The target is dihydrofolate reductase from Chitinophaga niabensis.

Target sequence: MRKVVLNLAISLDGLIEGPNGELDWLVRDESVSYADVLQEILADKDIIFYGRKSYEKWGNVQPEKDADASLKEAYKLLHSKKKYVFSKTVKGDDTNAVFISSNIKERVEEIKQQPGRDIWLYGGSNLITTFLNLNLIDVFRLAVHPVVLGQGKPLFKDIKDRHKLKLLDVKGYYSSGIILESYALQ

Starting minibinder sequence: MTLKEQNKAARKARREQLTPEEIKKFRDFRVFVEIQNPDPIGDGDISNEELMLKLIELWRLMQ

The two are predicted to dock like this:
């Protein structure tokens, strides 16, 4: 059974953005290739789940022709994955994605029963909330950054019920202060 | 974003006096933002050109 995997950065106090959409609080290491990090996230995934706005901005990004090989390979890998877009307002499928407008729980459960590798639940935050309230997130991989924002956009909002989680893995990075946490839905 | 739009954004970054090395670092920075934040900047209501300008601004702030 395929797992639906959430994988993203969060502040210590559970926010994905500052109050005006600020992202300058994220810890970045210029010695790290984020093209390589993207390939690592994708290595065990066959499928990506998008909301409409996230798909429109990120789902079809292409590297410039003069981009280096690592960046080109990362986007080639990204675009080799099957993409589903969850949207009530988008007209039919395009050549690059399957659009799902209804029966989200049933449709996702059918996809999860198919053979293959896991699913990256990319987002956005509204789709993540919908999936959480339907019990459709199997794994939470969260990079907790060492910052308290106090105000901003929460990752977890409008949750109907509590969700019990089981710890899968913890990895701490003393140089950055990031704690990488992995949980399974119980 | 289309290839045409991406090429325009790269040319604009160069006009803001980025060296070829800085352009390479900016492209990797864009991947960093893409991985870390699932909601698009401006909640998807801005043009792709405006998005690239905001990404350049963010990159400079974080240096």
């Amino acid at each position: 059974m395929r797992k639906v995997v959430l994988n993203l950065a969060i502040s210590l106090d559970g926010l994905i953005e500052g109050p005006n959409g600020e992202l300058d609080w994220l810890v970045r290491d210029e010695s790290v290739s984020y093209a390589d990090v993207l390939q690592e996230i994708l290595a065990d995934k066959d499928i990506i789940f998008y909301g409409r706005k996230s798909y429109e901005k990120w789902g079809n990004v292409q590297p410039e022709k003069d981009a280096d090989a690592s960046l080109k390979e990362a986007y080639k890998l990204l675009h080799s994955k099957k993409k589903y877009v969850f949207s009530k307002t988008v007209k039919g499928d395009d050549t690059n994605a399957v659009f799902i407008s209804s029966n989200i729980k049933e449709r996702v459960e059918e996809i999860k029963q198919q053979p293959g590798r896991d699913i990256w639940l990319y987002g956005g935050s509204n789709l993540i909330t919908t999936f959480l309230n339907l019990n459709l997130i199997d794994v939470f991989r969260l990079a907790v950054h060492p910052v308290v924002l106090g105000q901003g956009k929460p990752l977890f909002k409008d949750i109907k019920d509590r969700h019990k989680l089981k710890l899968l893995d913890v990895k701490g990075y003393y140089s950055s202060g990031i704690i990488l946490e992995s949980y399974a839905l119980q | 974003m289309t290839l045409k739009e991406q090429n325009k954004a790269a040319r604009k970054a160069r006009r803001e006096q980025l060296t070829p090395e800085e352009i390479k670092k900016f492209r990797d920075f864009r991947v960093f933002v893409e991985i870390q934040n699932p909601d698009p900047i401006g909640d998807g209501d801005i043009s792709n050109e405006e998005l690239m300008l905001k990404l350049i601004e963010l990159w400079r702030l974080m240096q």

Every structure and binding outcome here is a computer prediction, and none has been measured.

Problem: What happens when the binder takes F29E, R30V and F32W together in helix 2?

Solution: The combination is predicted to be very harmful. In the starting design, our first parent, Phe29 rests on target Arg28, Arg30 on target Trp58 and Val61, and Phe32 on target Leu26, Val27, Arg28 and Tyr34. The mutant has no reliable placement on the target, so we cannot tell which substitution is responsible.

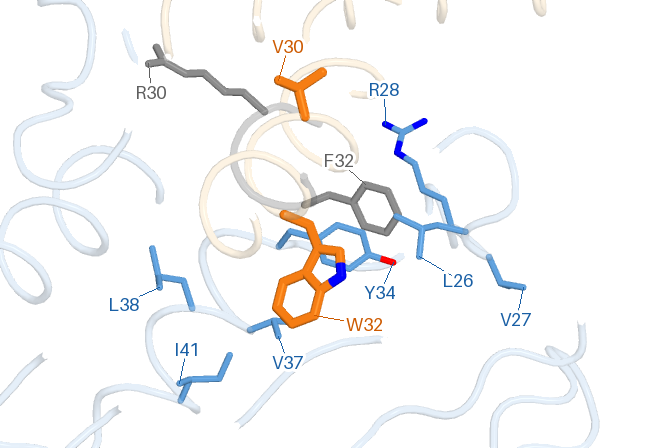
F32W and R30V are overlaid on the parent's pose, with old side chains gray, new ones orange, and target residues, including Leu26, Arg28 and Tyr34, blue. The close-ups each come from a single predicted structure, whose polar contacts are dashed; only those that persist from model to model count as bonds in the text.

Problem: How does N48Y, alone in helix 3, compare with the parent?

Solution: It is predicted to be harmless, with no real gain. Asn48 hydrogen-bonds to target Lys57, whereas the tyrosine lies against target Val61. One contact apparently pays for the other, and the parent stays.

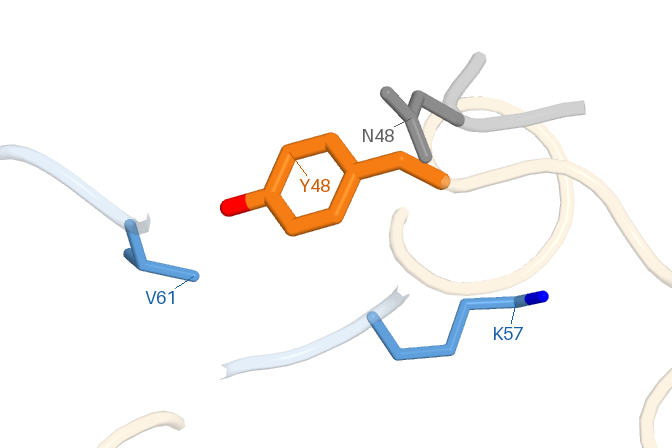
N48Y is shown with target Lys57 and Val61.

Problem: Suppose R27S and E34G in helix 2 accompany N48W in helix 3. What follows?

Solution: This set is predicted to be severely harmful. It removes Arg27's salt bridges to target Glu64 and Asp66, Glu34's hydrogen bond to target Tyr75, and Asn48's to target Lys57. Glycine may also loosen the helix, but no dependable complex emerges to separate these effects.

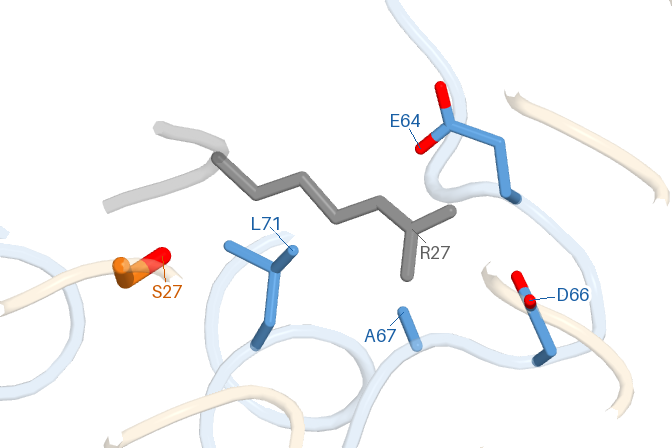
R27S is overlaid on the parent's pose beside target Glu64, Asp66, Ala67 and Leu71.

Problem: What about two leucines, A10L in helix 1 and F32L in helix 2?

Solution: The pair is predicted to be harmful. Binder position 10 makes no lasting target contact either way. Leu32 keeps target Leu26 and Tyr34 and adds Leu23, but gives up Val27 and Arg28, which suggests that a flat aromatic ring covers this patch better.

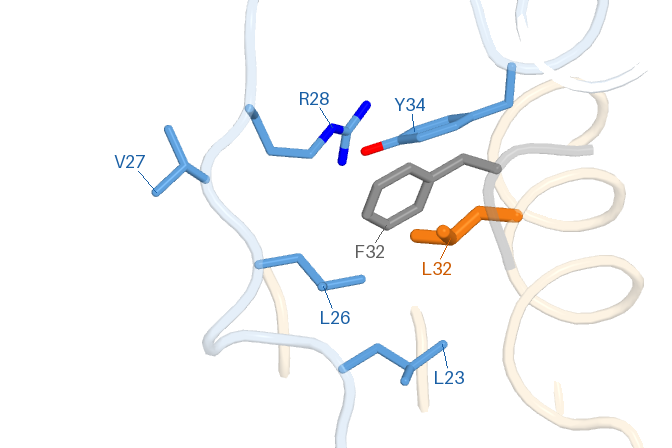
F32L appears among target Leu23, Leu26, Val27, Arg28 and Tyr34.

Problem: And if the only substitution is F32E?

Solution: Glutamate is predicted to be very harmful, leaving the binder without a convincing pose. This time position 32 alone is responsible. The likely cost is losing the ring and placing a charge against target Leu26, Val27 and Tyr34, which nearby Arg28 apparently cannot offset.

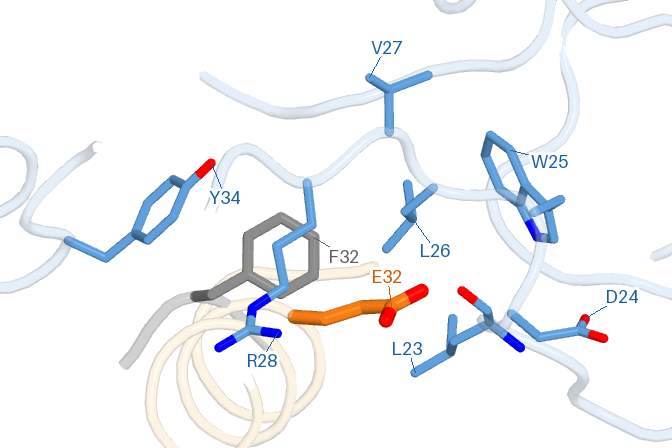
F32E is overlaid on the parent's pose, with target Leu23 through Arg28 and Tyr34.

Problem: How does the binder fare with R30Q in helix 2 and L51F in helix 3?

Solution: Together they are predicted to be helpful, and this mutant becomes the parent. Leu51 touches only target Lys57, while Phe51 also reaches Trp58. Gln30 largely withdraws from that tryptophan, and binder Val33 now meets it. Ring-against-ring packing is a plausible source of the gain, although neither substitution is tested alone.

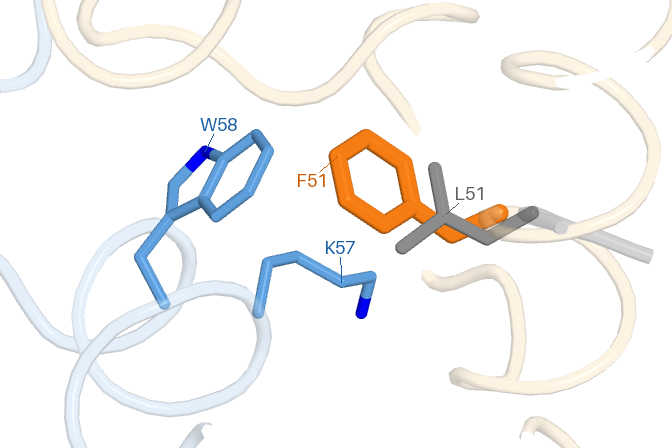
L51F is shown beside target Lys57 and Trp58.

Problem: What do N7S in helix 1 and Q36K at the end of helix 2 do to this parent?

Solution: They are predicted to be highly harmful, and the mutant cannot be placed with confidence. Asn7 only grazes target Asn60, but Gln36 fits against target Ala9 and Leu26, bonding backbone to backbone with Ala9. A charged lysine in that snug position is the likelier culprit.

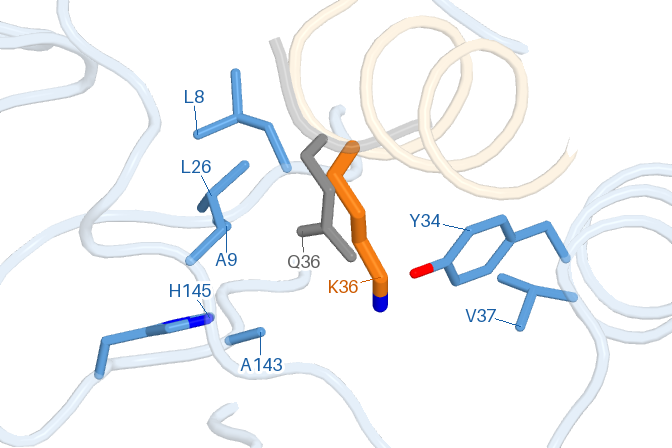
Q36K is drawn with target residues including Ala9, Leu26 and His145.

Problem: Take one substitution in each helix: R11A, R27F and L55S. What is the result?

Solution: The trio is predicted to be harmful. Phe27 lies on target Gln62, Pro63 and Leu71 but cannot form Arg27's salt bridges to Glu64 and Asp66. Ser55 loses a faint contact with target Trp58, while binder position 11 still just brushes Glu64. Either the lost charge pairs or poorer packing within the binder could contribute.

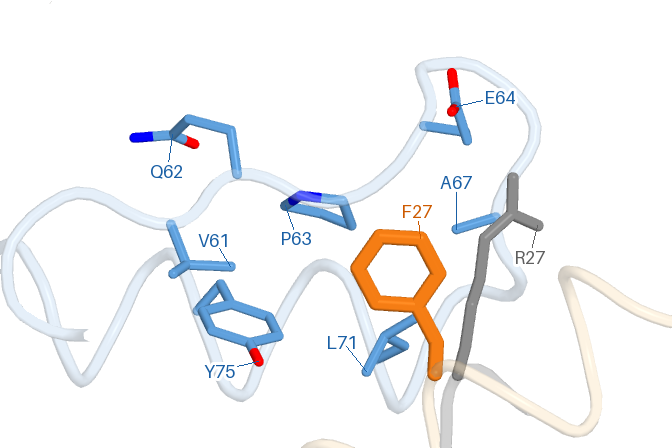
R27F is shown near target Gln62, Pro63, Glu64 and Leu71.

Problem: Where do L3W in helix 1, Q30L in helix 2 and D45I in the loop lead?

Solution: To a change predicted to be very harmful, with no trustworthy pose. In the parent, Leu3 contacts target Glu56 and Asp93, Gln30 skims Trp58, and Asp45 pairs with target Arg52 and Lys53. Isoleucine cannot make those salt bridges, though the other substitutions may share the blame.

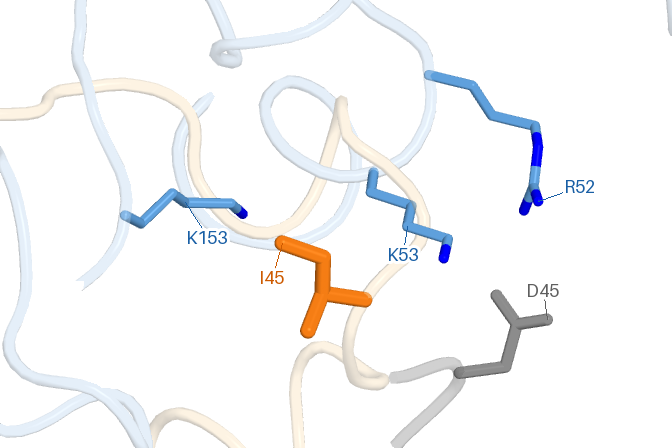
D45I is overlaid on the parent's pose near target Arg52, Lys53 and Lys153.

Problem: What should we expect from F32I in helix 2, D43A in the loop and L58K in helix 3?

Solution: These are predicted to be strongly harmful, and no clear binding mode remains. Asp43 has no stable target partner to lose. The other substitutions remove the Phe32 ring and put a charge where Leu58 meets target Leu23 and Asp24, so both may disturb packing on the same target loop.

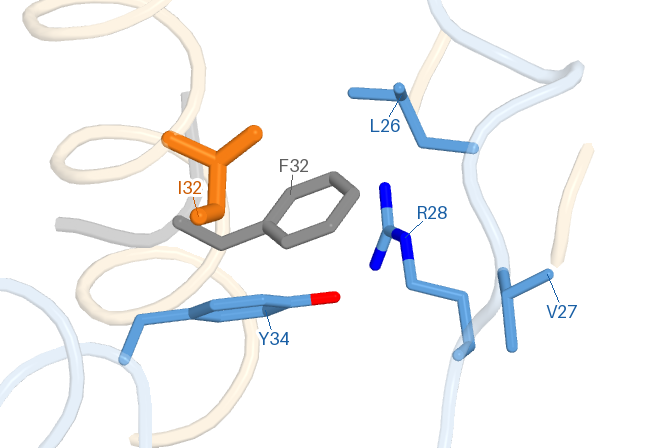
F32I appears with target Leu26, Val27, Arg28 and Tyr34.

Problem: How about R11F and R14Y in helix 1, with F29A in helix 2?

Solution: The prediction is that they are very harmful. The parent's Arg14 forms a salt bridge with target Glu64, Arg11 grazes the same residue, and Phe29 covers target Arg28. Alanine is probably too short to replace that ring, but the mutant's position is too uncertain to confirm it.

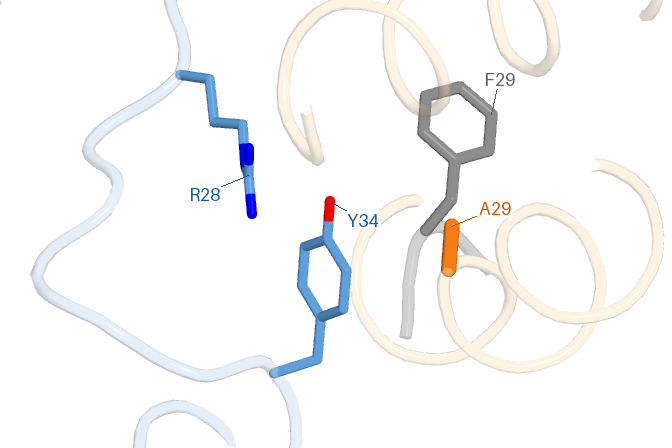
F29A is shown with target Arg28 and Tyr34.

Problem: What does R14M do by itself in helix 1?

Solution: Methionine is predicted to be helpful and is carried forward. The salt bridge to target Glu64 gives way to a glancing touch, while binder Ile23 settles on Glu64 and Gln30 on target Trp58. Binder Arg27 also loses its bridge to target Asp66. These contacts do not clearly explain the gain, but Arg14's charge is evidently dispensable.

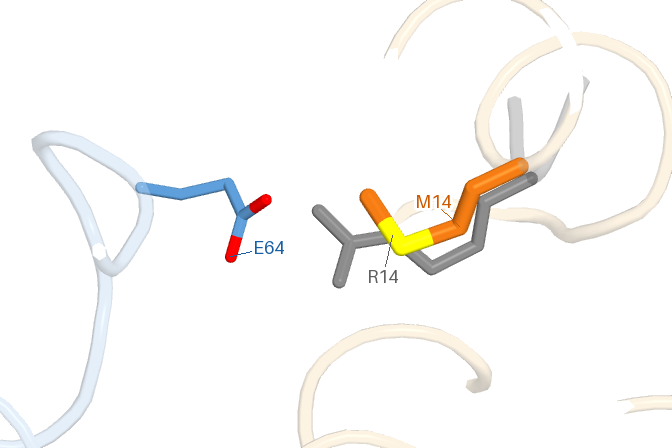
R14M is shown next to target Glu64.

Problem: Now consider I23P and F29R in helix 2, plus F51V in helix 3. How do they fare?

Solution: As a group they are predicted to be severely harmful, yielding no credible complex. Proline may distort the helix where Ile23 meets target Glu64. Arg29 would face the like-charged target Arg28, and valine is probably too small to span target Lys57 and Trp58 as Phe51 does.

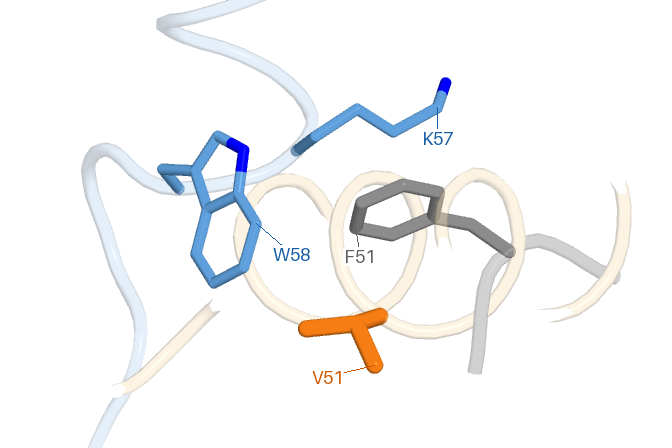
F51V is overlaid on the parent's pose beside target Lys57 and Trp58.

Problem: What comes of F32I and E34A in helix 2, with N37D in the loop?

Solution: This combination is predicted to be very harmful. Ile32 loses target Val27 and Arg28, and Ala34 loses the hydrogen bond to target Tyr75. Asn37 hydrogen-bonds to target Glu17 and the Ile16 backbone, whereas Asp37 forfeits both bonds and brings a negative charge near Glu17. Its new salt bridge to target Lys153 appears too little compensation.

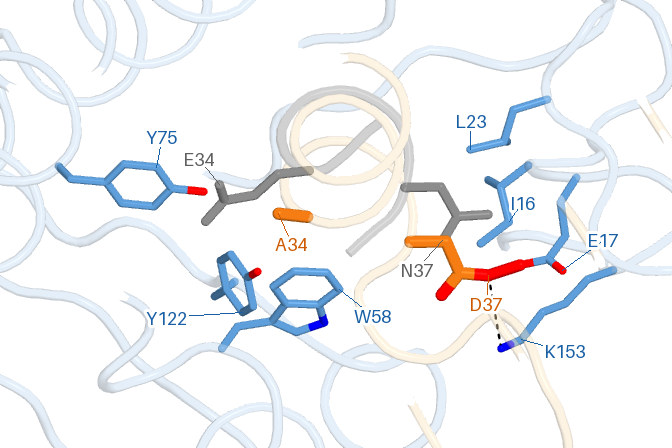
E34A and N37D are drawn with target residues including Ile16, Glu17, Tyr75 and Lys153.

Problem: What comes of R27E and E34M in helix 2, with I41H in the loop?

Solution: The three are predicted to be helpful, and all enter the parent. Met34 gives up glutamate's hydrogen bond to target Tyr75 but nestles among target Leu38, Trp58, Tyr75, Leu78 and Tyr122, a largely hydrophobic pocket that should suit a flexible, uncharged side chain. Glu27 trades a salt bridge with target Glu64 for a hydrogen bond to its backbone, despite their like charges. His41 rests on target Lys53 and Lys57 in place of Ile41's contact with Leu23. Filling the pocket is an attractive explanation, but the credit cannot be divided.

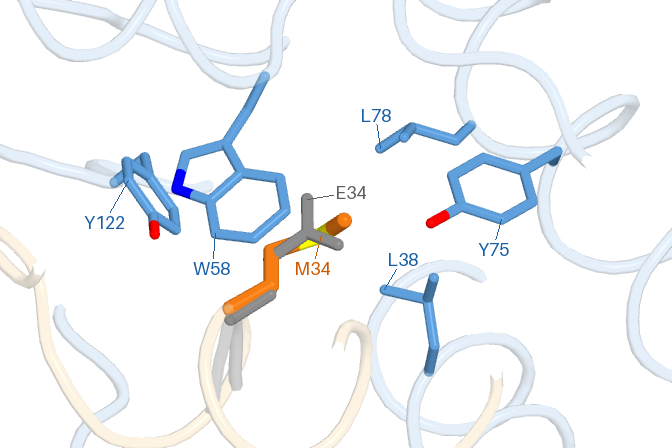
E34M is shown among target Leu38, Trp58, Tyr75, Leu78 and Tyr122.

Problem: What is the effect of E27P alone in helix 2?

Solution: Proline is predicted to be harmful, so Glu27 stays. Pro27 retains target Leu71 but loses Pro63 and Glu64, including the hydrogen bond to the backbone. Its short ring probably cannot reach them, and it may also strain the helix.

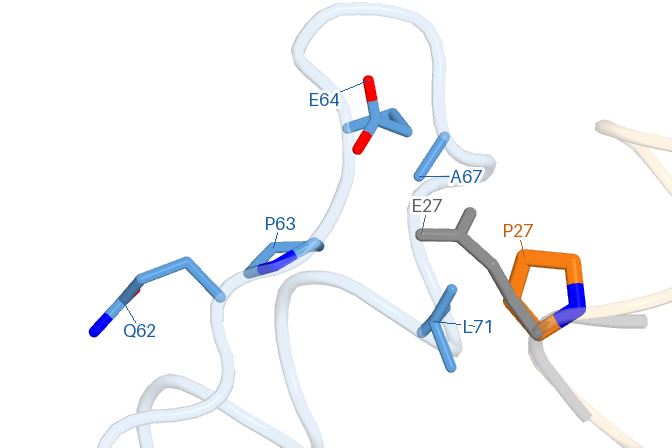
E27P appears with target Gln62, Pro63, Glu64, Ala67 and Leu71.

The best design overall carries R14M, R27E, R30Q, E34M, I41H and L51F. It is predicted to bind far better than the start, through a confidently modelled interface.

Final sequence: MTLKEQNKAARKAMREQLTPEEIKKFEDFQVFVMIQNPDPHGDGDISNEEFMLKLIELWRLMQ

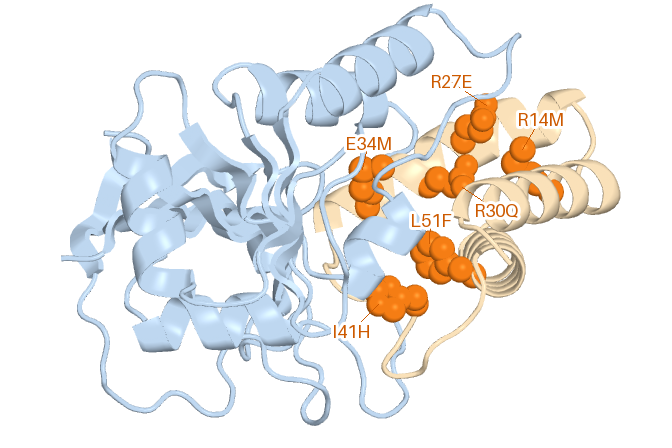
The final complex shows the target in pale blue and the binder in pale orange, with side chains that differ from the start as orange spheres.

What, then, does this target want from a binder? The predictions favor a hydrophobic face on helix 2, with Phe32 against target Leu26 through Arg28 and Tyr34, Met34 in the pocket lined by Trp58 and Tyr75, and Val31 and Ile35 around target Leu38. Aromatic rings flank this face, Phe29 on target Arg28 and Phe51 on target Lys57 and Trp58. Phe32 has the most direct support, since the others change only in combinations or not at all.

Along the adjoining stretch, the favored designs keep neutral amides at binder Gln36 and Asn37, and acids at Asp39 and Asp45 facing target Lys153 and Arg52. Near target Glu64, a positive charge is not needed everywhere: methionine is preferred to arginine at binder position 14, and hydrogen-bonding glutamate to proline at 27. The predictions argue most clearly against a negative charge at binder position 32 and, more tentatively, against shrinking the aromatic contacts, adding charge at 36, 37 or 58, or putting glycine or proline in helix 2.